The starting design is a nanobody that lies across the helices of a HalX domain-containing protein from Halobacteria, touching it with all three CDR loops.

Target: MLFDEVTDLIDDHSRDELESQLTELRDEQEELAAGYDVESLDEFREQLAEENFSAAELRERRNVIATWEAINTELGLVKHALQLYDDVVELSSPRTDSHSTLA

Starting nanobody: QVQLVESGGGLVQAGGTLKLSCAASGSNLHILYMAWYRQAPGKQRELVASIRLSGPTEYADSVKGRFTISKDNAENTLYLRMNSLKPEDTAVYYCKARPFYRSWIGDYWGQGTQVTVSS

The two are predicted to dock like this:
Amino acid sequence: MLFDEVTDLIDDHSRDELESQLTELRDEQEELAAGYDVESLDEFREQLAEENFSAAELRERRNVIATWEAINTELGLVKHALQLYDDVVELSSPRTDSHSTLA
Amino acid sequence: QVQLVESGGGLVQAGGTLKLSCAASGSNLHILYMAWYRQAPGKQRELVASIRLSGPTEYADSVKGRFTISKDNAENTLYLRMNSLKPEDTAVYYCKARPFYRSWIGDYWGQGTQVTVSS
């Protein structure tokens, strides 16, 4: 489960930093799709299976896939961190009254 | 840590040619974007040229047709070939990289390399 990664993001960053990161990740995801004239990573992978790429081009495209996968994963984490931000901060901060911890 | 080291600056006469290099160091880097910026004395730092992972490039209008940006993804090295240099190209040239490193997209800058074009 990715909850620990989400809470680490919230602990390490402000909401504004996470919102800026979300925009940057989304922009890069869109740039990759536009730059390769595809709609998604899945379509990019399909092009690899269908084309006669050189060995050098295949190596470069595998590097692009790894980068795109990392962006997609982080985009999901940052979205979850923003959705949960106030709840995690409230649970993590000093407080006078306890709220039941999630079971 | 991500470290950028520029080289190739120097003194050159107008009309001359220089080639700048920027080596990015760090293992398991995903470099999304690299660019050259420059800053002349008393001016704000300005974009000269950029290149994205997927290949698209941008150039400042003042350098189009004279400068060429390129990269070597295997060596994480960025280049700027500057032809037909003019005195107004005199500036400190900075390498910028936008890696995706350890779950974060950030901006990293090199120390700069001086380019001086004499008339």

Numbering is sequential along each chain, and residues are the binder's unless marked as the target's. Every structure, gain and loss described here is a computational estimate, not a measurement.

In CDR1, H30 hydrogen-bonds to target T67. In CDR2, R52 pairs with target E28, and L53 rests on target L32, V64 and T67. Framework K71 and N73 hold target E60. In CDR3, F100, W104 and I105 cover a surface including target L18, Q21, L25 and A70. Each step makes one or more swaps in the running best, and only improvements are carried forward.

## Step 1: R52→Y

Q: Does R52→Y improve predicted binding?

A: No, it is a regression. Arginine forms a salt bridge with target E28 and lies against target E31. The tyrosine variant has no reliable pose, but losing a positive charge beside two glutamates is a plausible cause.

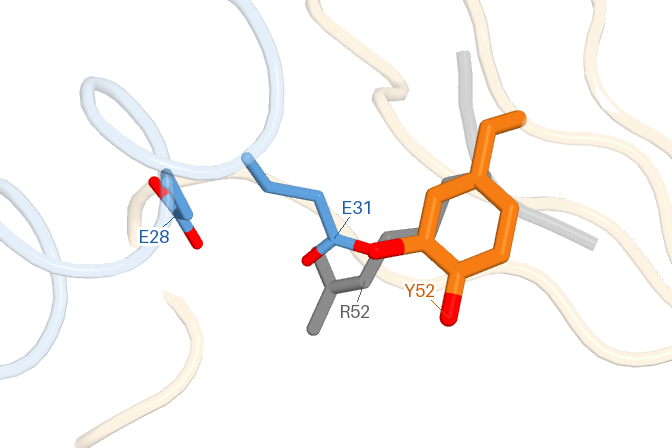
R52→Y beside target E28 and E31, with the old side chain gray, the new one orange and target residues blue. These views use one predicted model apiece and draw its polar contacts as dashes; some don't hold up in repeat predictions, and the text doesn't count them.

## Step 2: F100→L

Q: Would F100→L lose grip on the target?

A: No, its predicted grip tightens, making it the running best. Leucine keeps target A70 and E74 and trades target L25 for I71, while R98 gains a salt bridge to target E24. The smaller side chain may fit this helix face better.

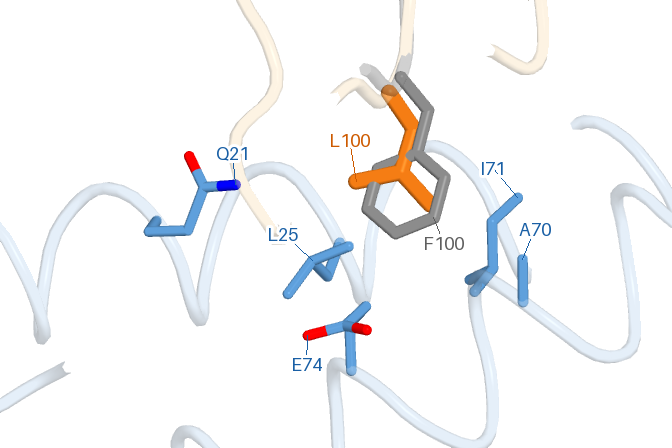
F100→L among target L25, A70, I71 and E74.

## Step 3: S103→P

Q: Estimate whether S103→P improves, impairs or maintains binding.

A: It likely impairs it. This CDR3 serine hydrogen-bonds to target E74, whereas proline makes no lasting contact. R52, L100 and W104 also lose target E28, E74 and E17 respectively, suggesting that the rigid ring disturbs the loop and its seating.

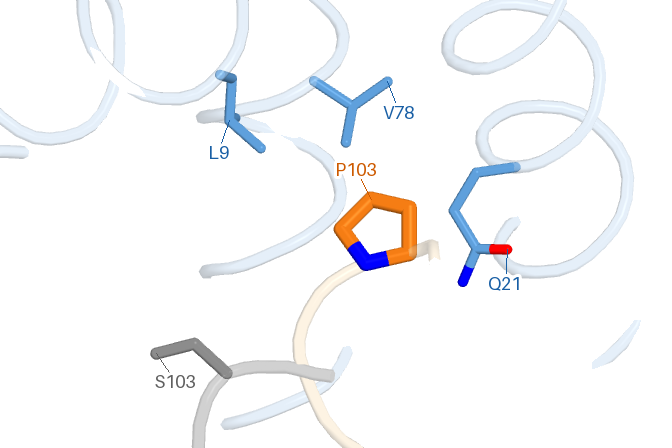
S103→P near target L9, Q21 and V78, with the old binder overlaid on the new pose.

## Step 4: R52→W

Q: Predict the direction in which R52→W shifts affinity.

A: Downward; affinity likely drops. Arginine bridges target E28 and E31 in the running best, while tryptophan only grazes the former. Aromatic bulk again seems a poor substitute for charge.

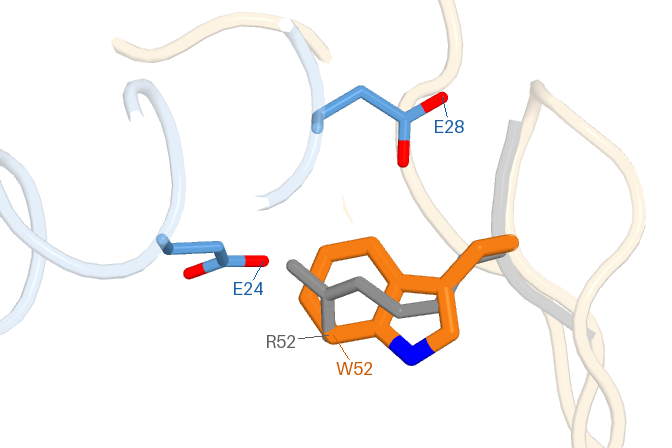
R52→W near target E24 and E28, with the old binder overlaid on the new pose.

## Step 5: L32→I

Q: Predict the effect of L32→I on complex formation.

A: It is predicted to be disfavoured. This CDR1 leucine spans target E28 and I71, but isoleucine reaches only the glutamate. S54, S103 and W104 each lose a contact too. Branching nearer the backbone may spoil the fit.

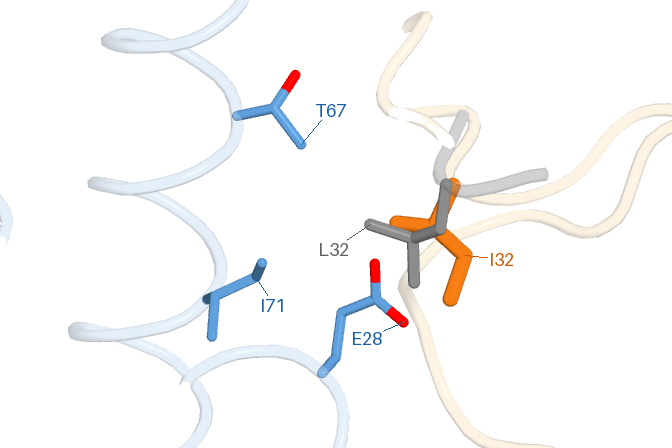
Binder L32→I beside target E28, T67 and I71.

## Step 6: S103→G

Q: Does S103→G improve predicted binding?

A: Yes, and it becomes the running best. Glycine gives up the hydrogen bond to target E74, only brushing it and target Q21, and R52 loses its bridge to target E28. These contacts do not explain the gain; extra backbone freedom might.

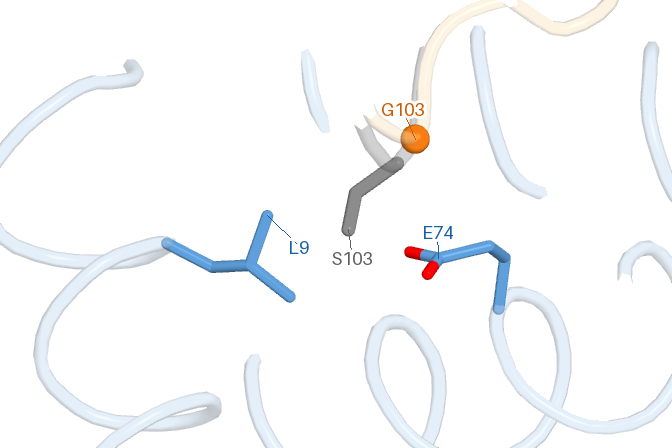
S103→G near target L9 and E74.

## Step 7: S54→G/R98→K/L100→R

Q: Would S54→G/R98→K/L100→R lose grip?

A: Yes, its predicted grip loosens greatly. Beforehand, S54 rests on target G35 and Y36, R98 grazes target E24, and L100 covers target A70, I71 and E74. Afterwards, no dependable pose emerges. Charge on the partly nonpolar patch at position 100 is one suspect, but the swaps cannot be separated here.

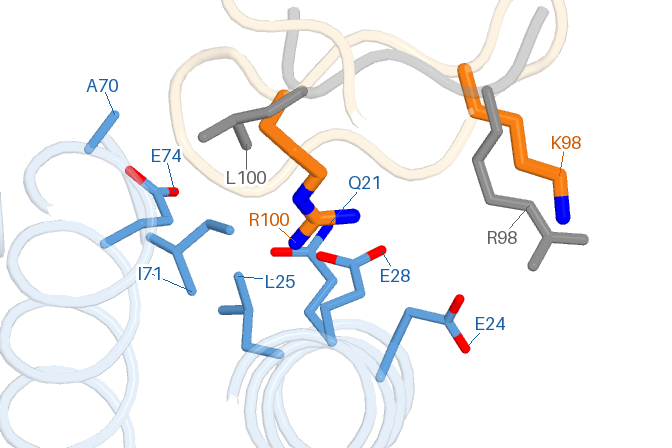
L100→R and R98→K with target E24, E28, A70, I71 and E74.

## Step 8: R98→K

Q: Estimate whether R98→K alone improves, impairs or maintains binding.

A: It likely impairs it. Lysine turns a glancing contact with target E24 into a salt bridge, and the I105 backbone gains a hydrogen bond to target Q21. However, K71 loses its bridge to target E60, which may outweigh both.

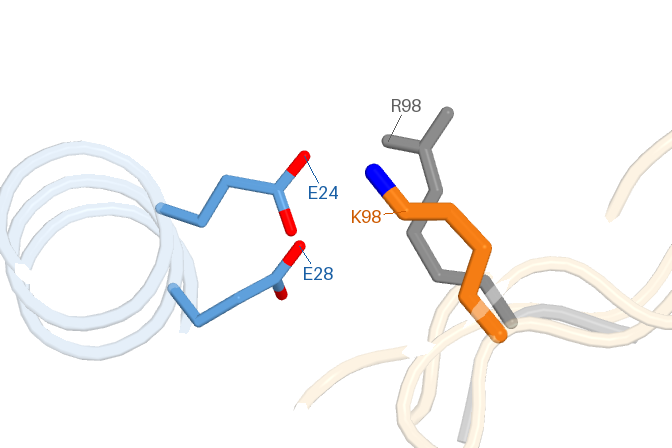
R98→K beside target E24 and E28.

## Step 9: L53→G

Q: Which way does L53→G shift affinity?

A: Sharply downward, by prediction. Leucine nestles against target L32, V64 and T67, and its backbone hydrogen-bonds to target Y36. Glycine holds none of these, and S54 loses target G35. R52 regains target E28, apparently too little to offset an uncovered hydrophobic patch.

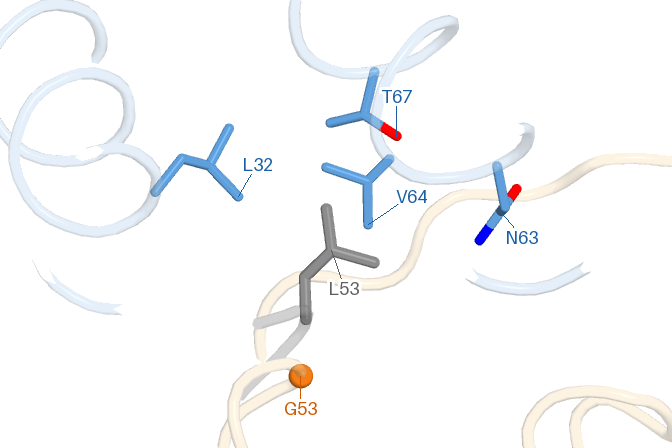
L53→G among target L32, N63, V64 and T67.

## Step 10: L100→I

Q: Predict the effect of L100→I on complex formation.

A: It is predicted to be disfavoured. Isoleucine keeps target A70 and I71 but misses target E74. The two side chains are isomers, so shape probably makes the difference.

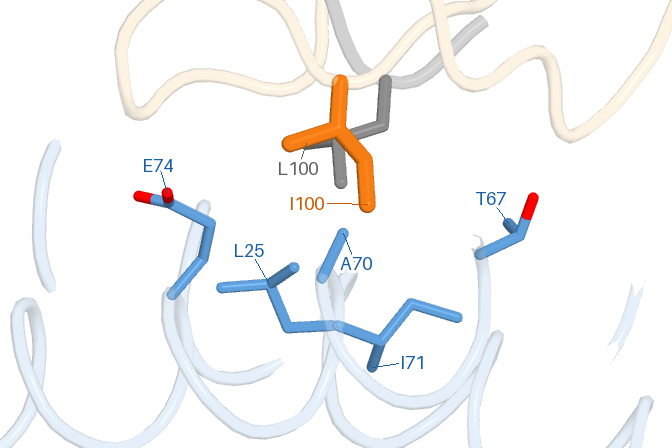
L100→I beside target A70, I71 and E74.

## Step 11: Y33→K/T57→I/R98→K

Q: Does Y33→K/T57→I/R98→K improve predicted binding?

A: Yes, and all three swaps join the running best. Where R98 grazes target E24, K98 bridges both target E24 and E28, although R52 loses its packing against target E31. Positions 33 in CDR1 and 57 in CDR2 make no lasting contact before or after. Since R98→K alone fares worse, one or both partners presumably help indirectly.

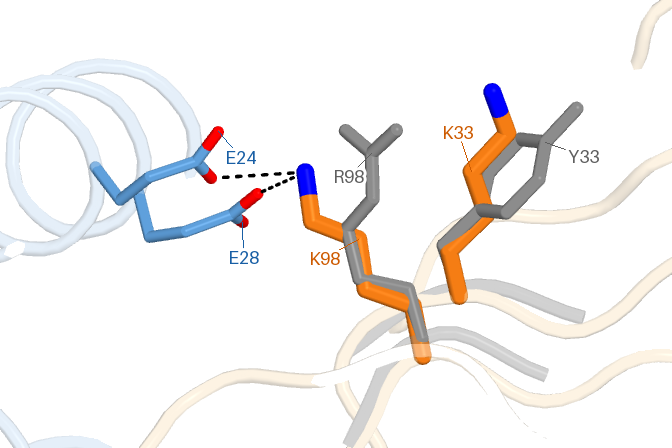
R98→K and Y33→K with target E24 and E28.

## Step 12: H30→F/S54→W/I105→L

Q: Would H30→F/S54→W/I105→L lose grip?

A: Yes, its predicted grip becomes far looser. F30 loses histidine's hydrogen bond to target T67 and most of its packing, and L105 misses target E28. W54 spreads over target E31, L32, Y36 and V64, while L53 loses target L32 and T67, and N73 its bond to target E60. Tryptophan may crowd its neighbour, though no swap is tested alone.

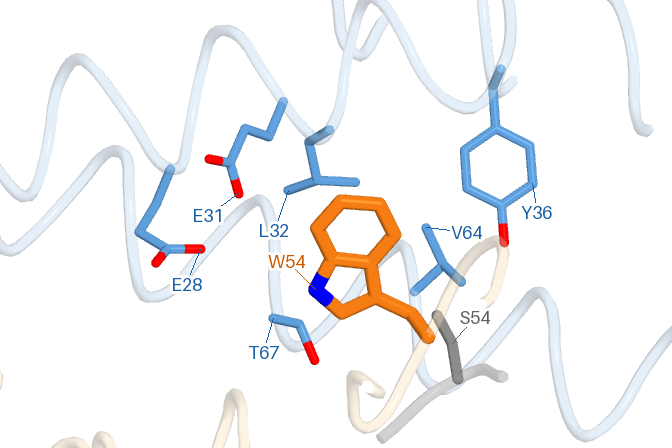
S54→W among target E31, L32, Y36 and V64, with the old binder overlaid on the new pose.

## Step 13: I105→T

Q: Estimate whether I105→T improves, impairs or maintains binding.

A: It likely impairs it severely. Isoleucine lies along target E24, L25 and E28, whereas threonine only skims target Q21 and E24. K98 loses target E28 and W104 loses target L18, despite some new CDR2 contacts. Threonine is probably too small and polar to cover target L25.

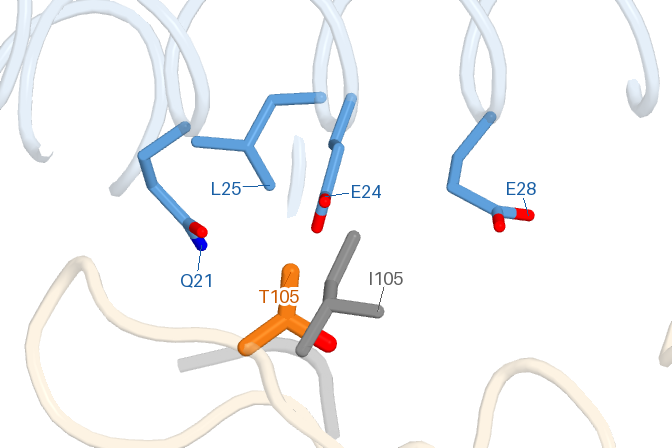
I105→T beside target Q21, E24, L25 and E28.

## Step 14: L100→M

Q: Predict the direction in which L100→M shifts affinity.

A: Downward; affinity likely drops. Methionine touches target A70, I71 and E74 just as leucine does, and the G103 backbone gains a hydrogen bond to target Q21. The contacts leave this loss unexplained.

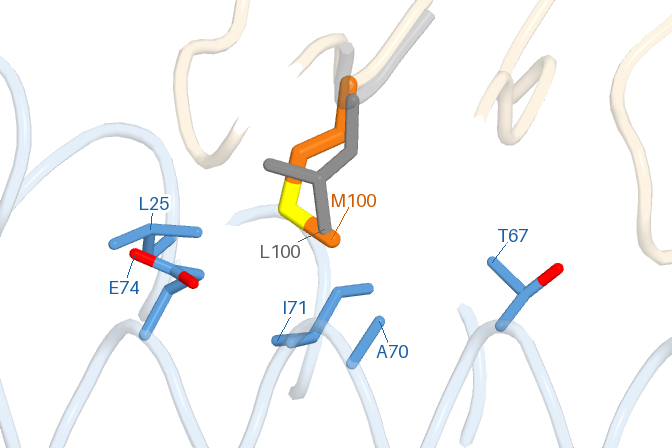
L100→M beside target A70, I71 and E74.

## Step 15: L53→V/L100→P/G103→N

Q: Predict the effect of L53→V/L100→P/G103→N on complex formation.

A: It is predicted to be strongly disfavoured. Valine scarcely reaches the patch around target L32 and V64, and proline keeps only target I71. N103 gains a hydrogen bond to target Q21, but H30 and I105 lose packing. Reduced nonpolar contact plausibly dominates, though no single swap can be blamed.

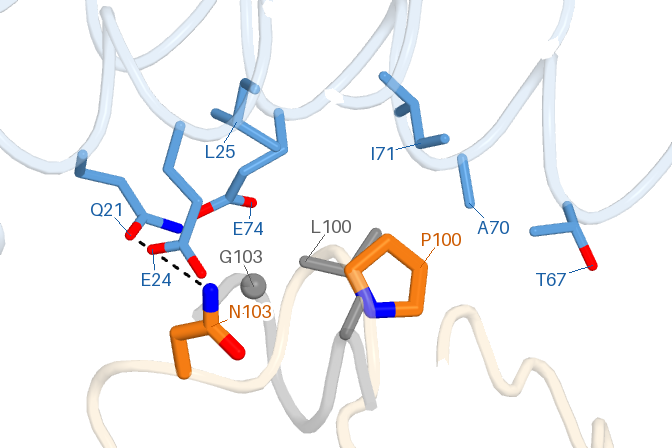
L100→P and G103→N with target Q21, A70, I71 and E74.

## Step 16: P99→I

Q: Does P99→I improve predicted binding?

A: Yes, and it becomes the running best. Neither residue at this CDR3 position holds the target directly. Yet R52 recovers target E28 and E31, and the I105 backbone hydrogen-bonds to target Q21. Replacing proline may let the loop settle more favourably.

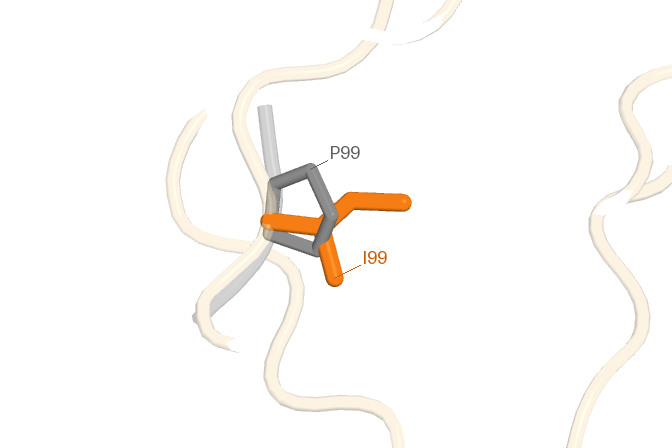
P99→I, with no target residue close enough to draw.

## The resulting design

The overall best carries Y33→K/T57→I/R98→K/P99→I/F100→L/S103→G. It is predicted to bind far better than the start, with a confidently modelled interface.

Final nanobody: QVQLVESGGGLVQAGGTLKLSCAASGSNLHILKMAWYRQAPGKQRELVASIRLSGPIEYADSVKGRFTISKDNAENTLYLRMNSLKPEDTAVYYCKAKILYRGWIGDYWGQGTQVTVSS

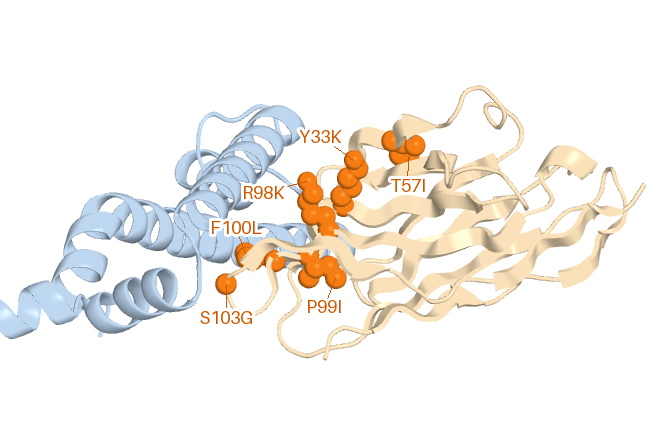
The final complex, with the target pale blue, the binder pale orange and changed side chains as orange spheres.

The predictions favour well-fitted aliphatic side chains on this target's helices: L53 against target L32, V64 and T67, L100 against target A70 and I71, and I105 against target E24 and L25. They also favour positive charge facing target E24, E28 and E31, supplied by R52 and K98, although the lysine's gain appears only alongside K33 and I57. Within CDR3, they prefer glycine at 103 and isoleucine over proline at 99. H30, S54, K71, N73 and W104 complete the interface, but none is varied alone.

The predictions argue against aromatics at 52, shrinking 53 or 105, and proline at 103. Even close substitutes fall short of leucine, whether isoleucine at binder positions 32 and 100 or methionine at 100.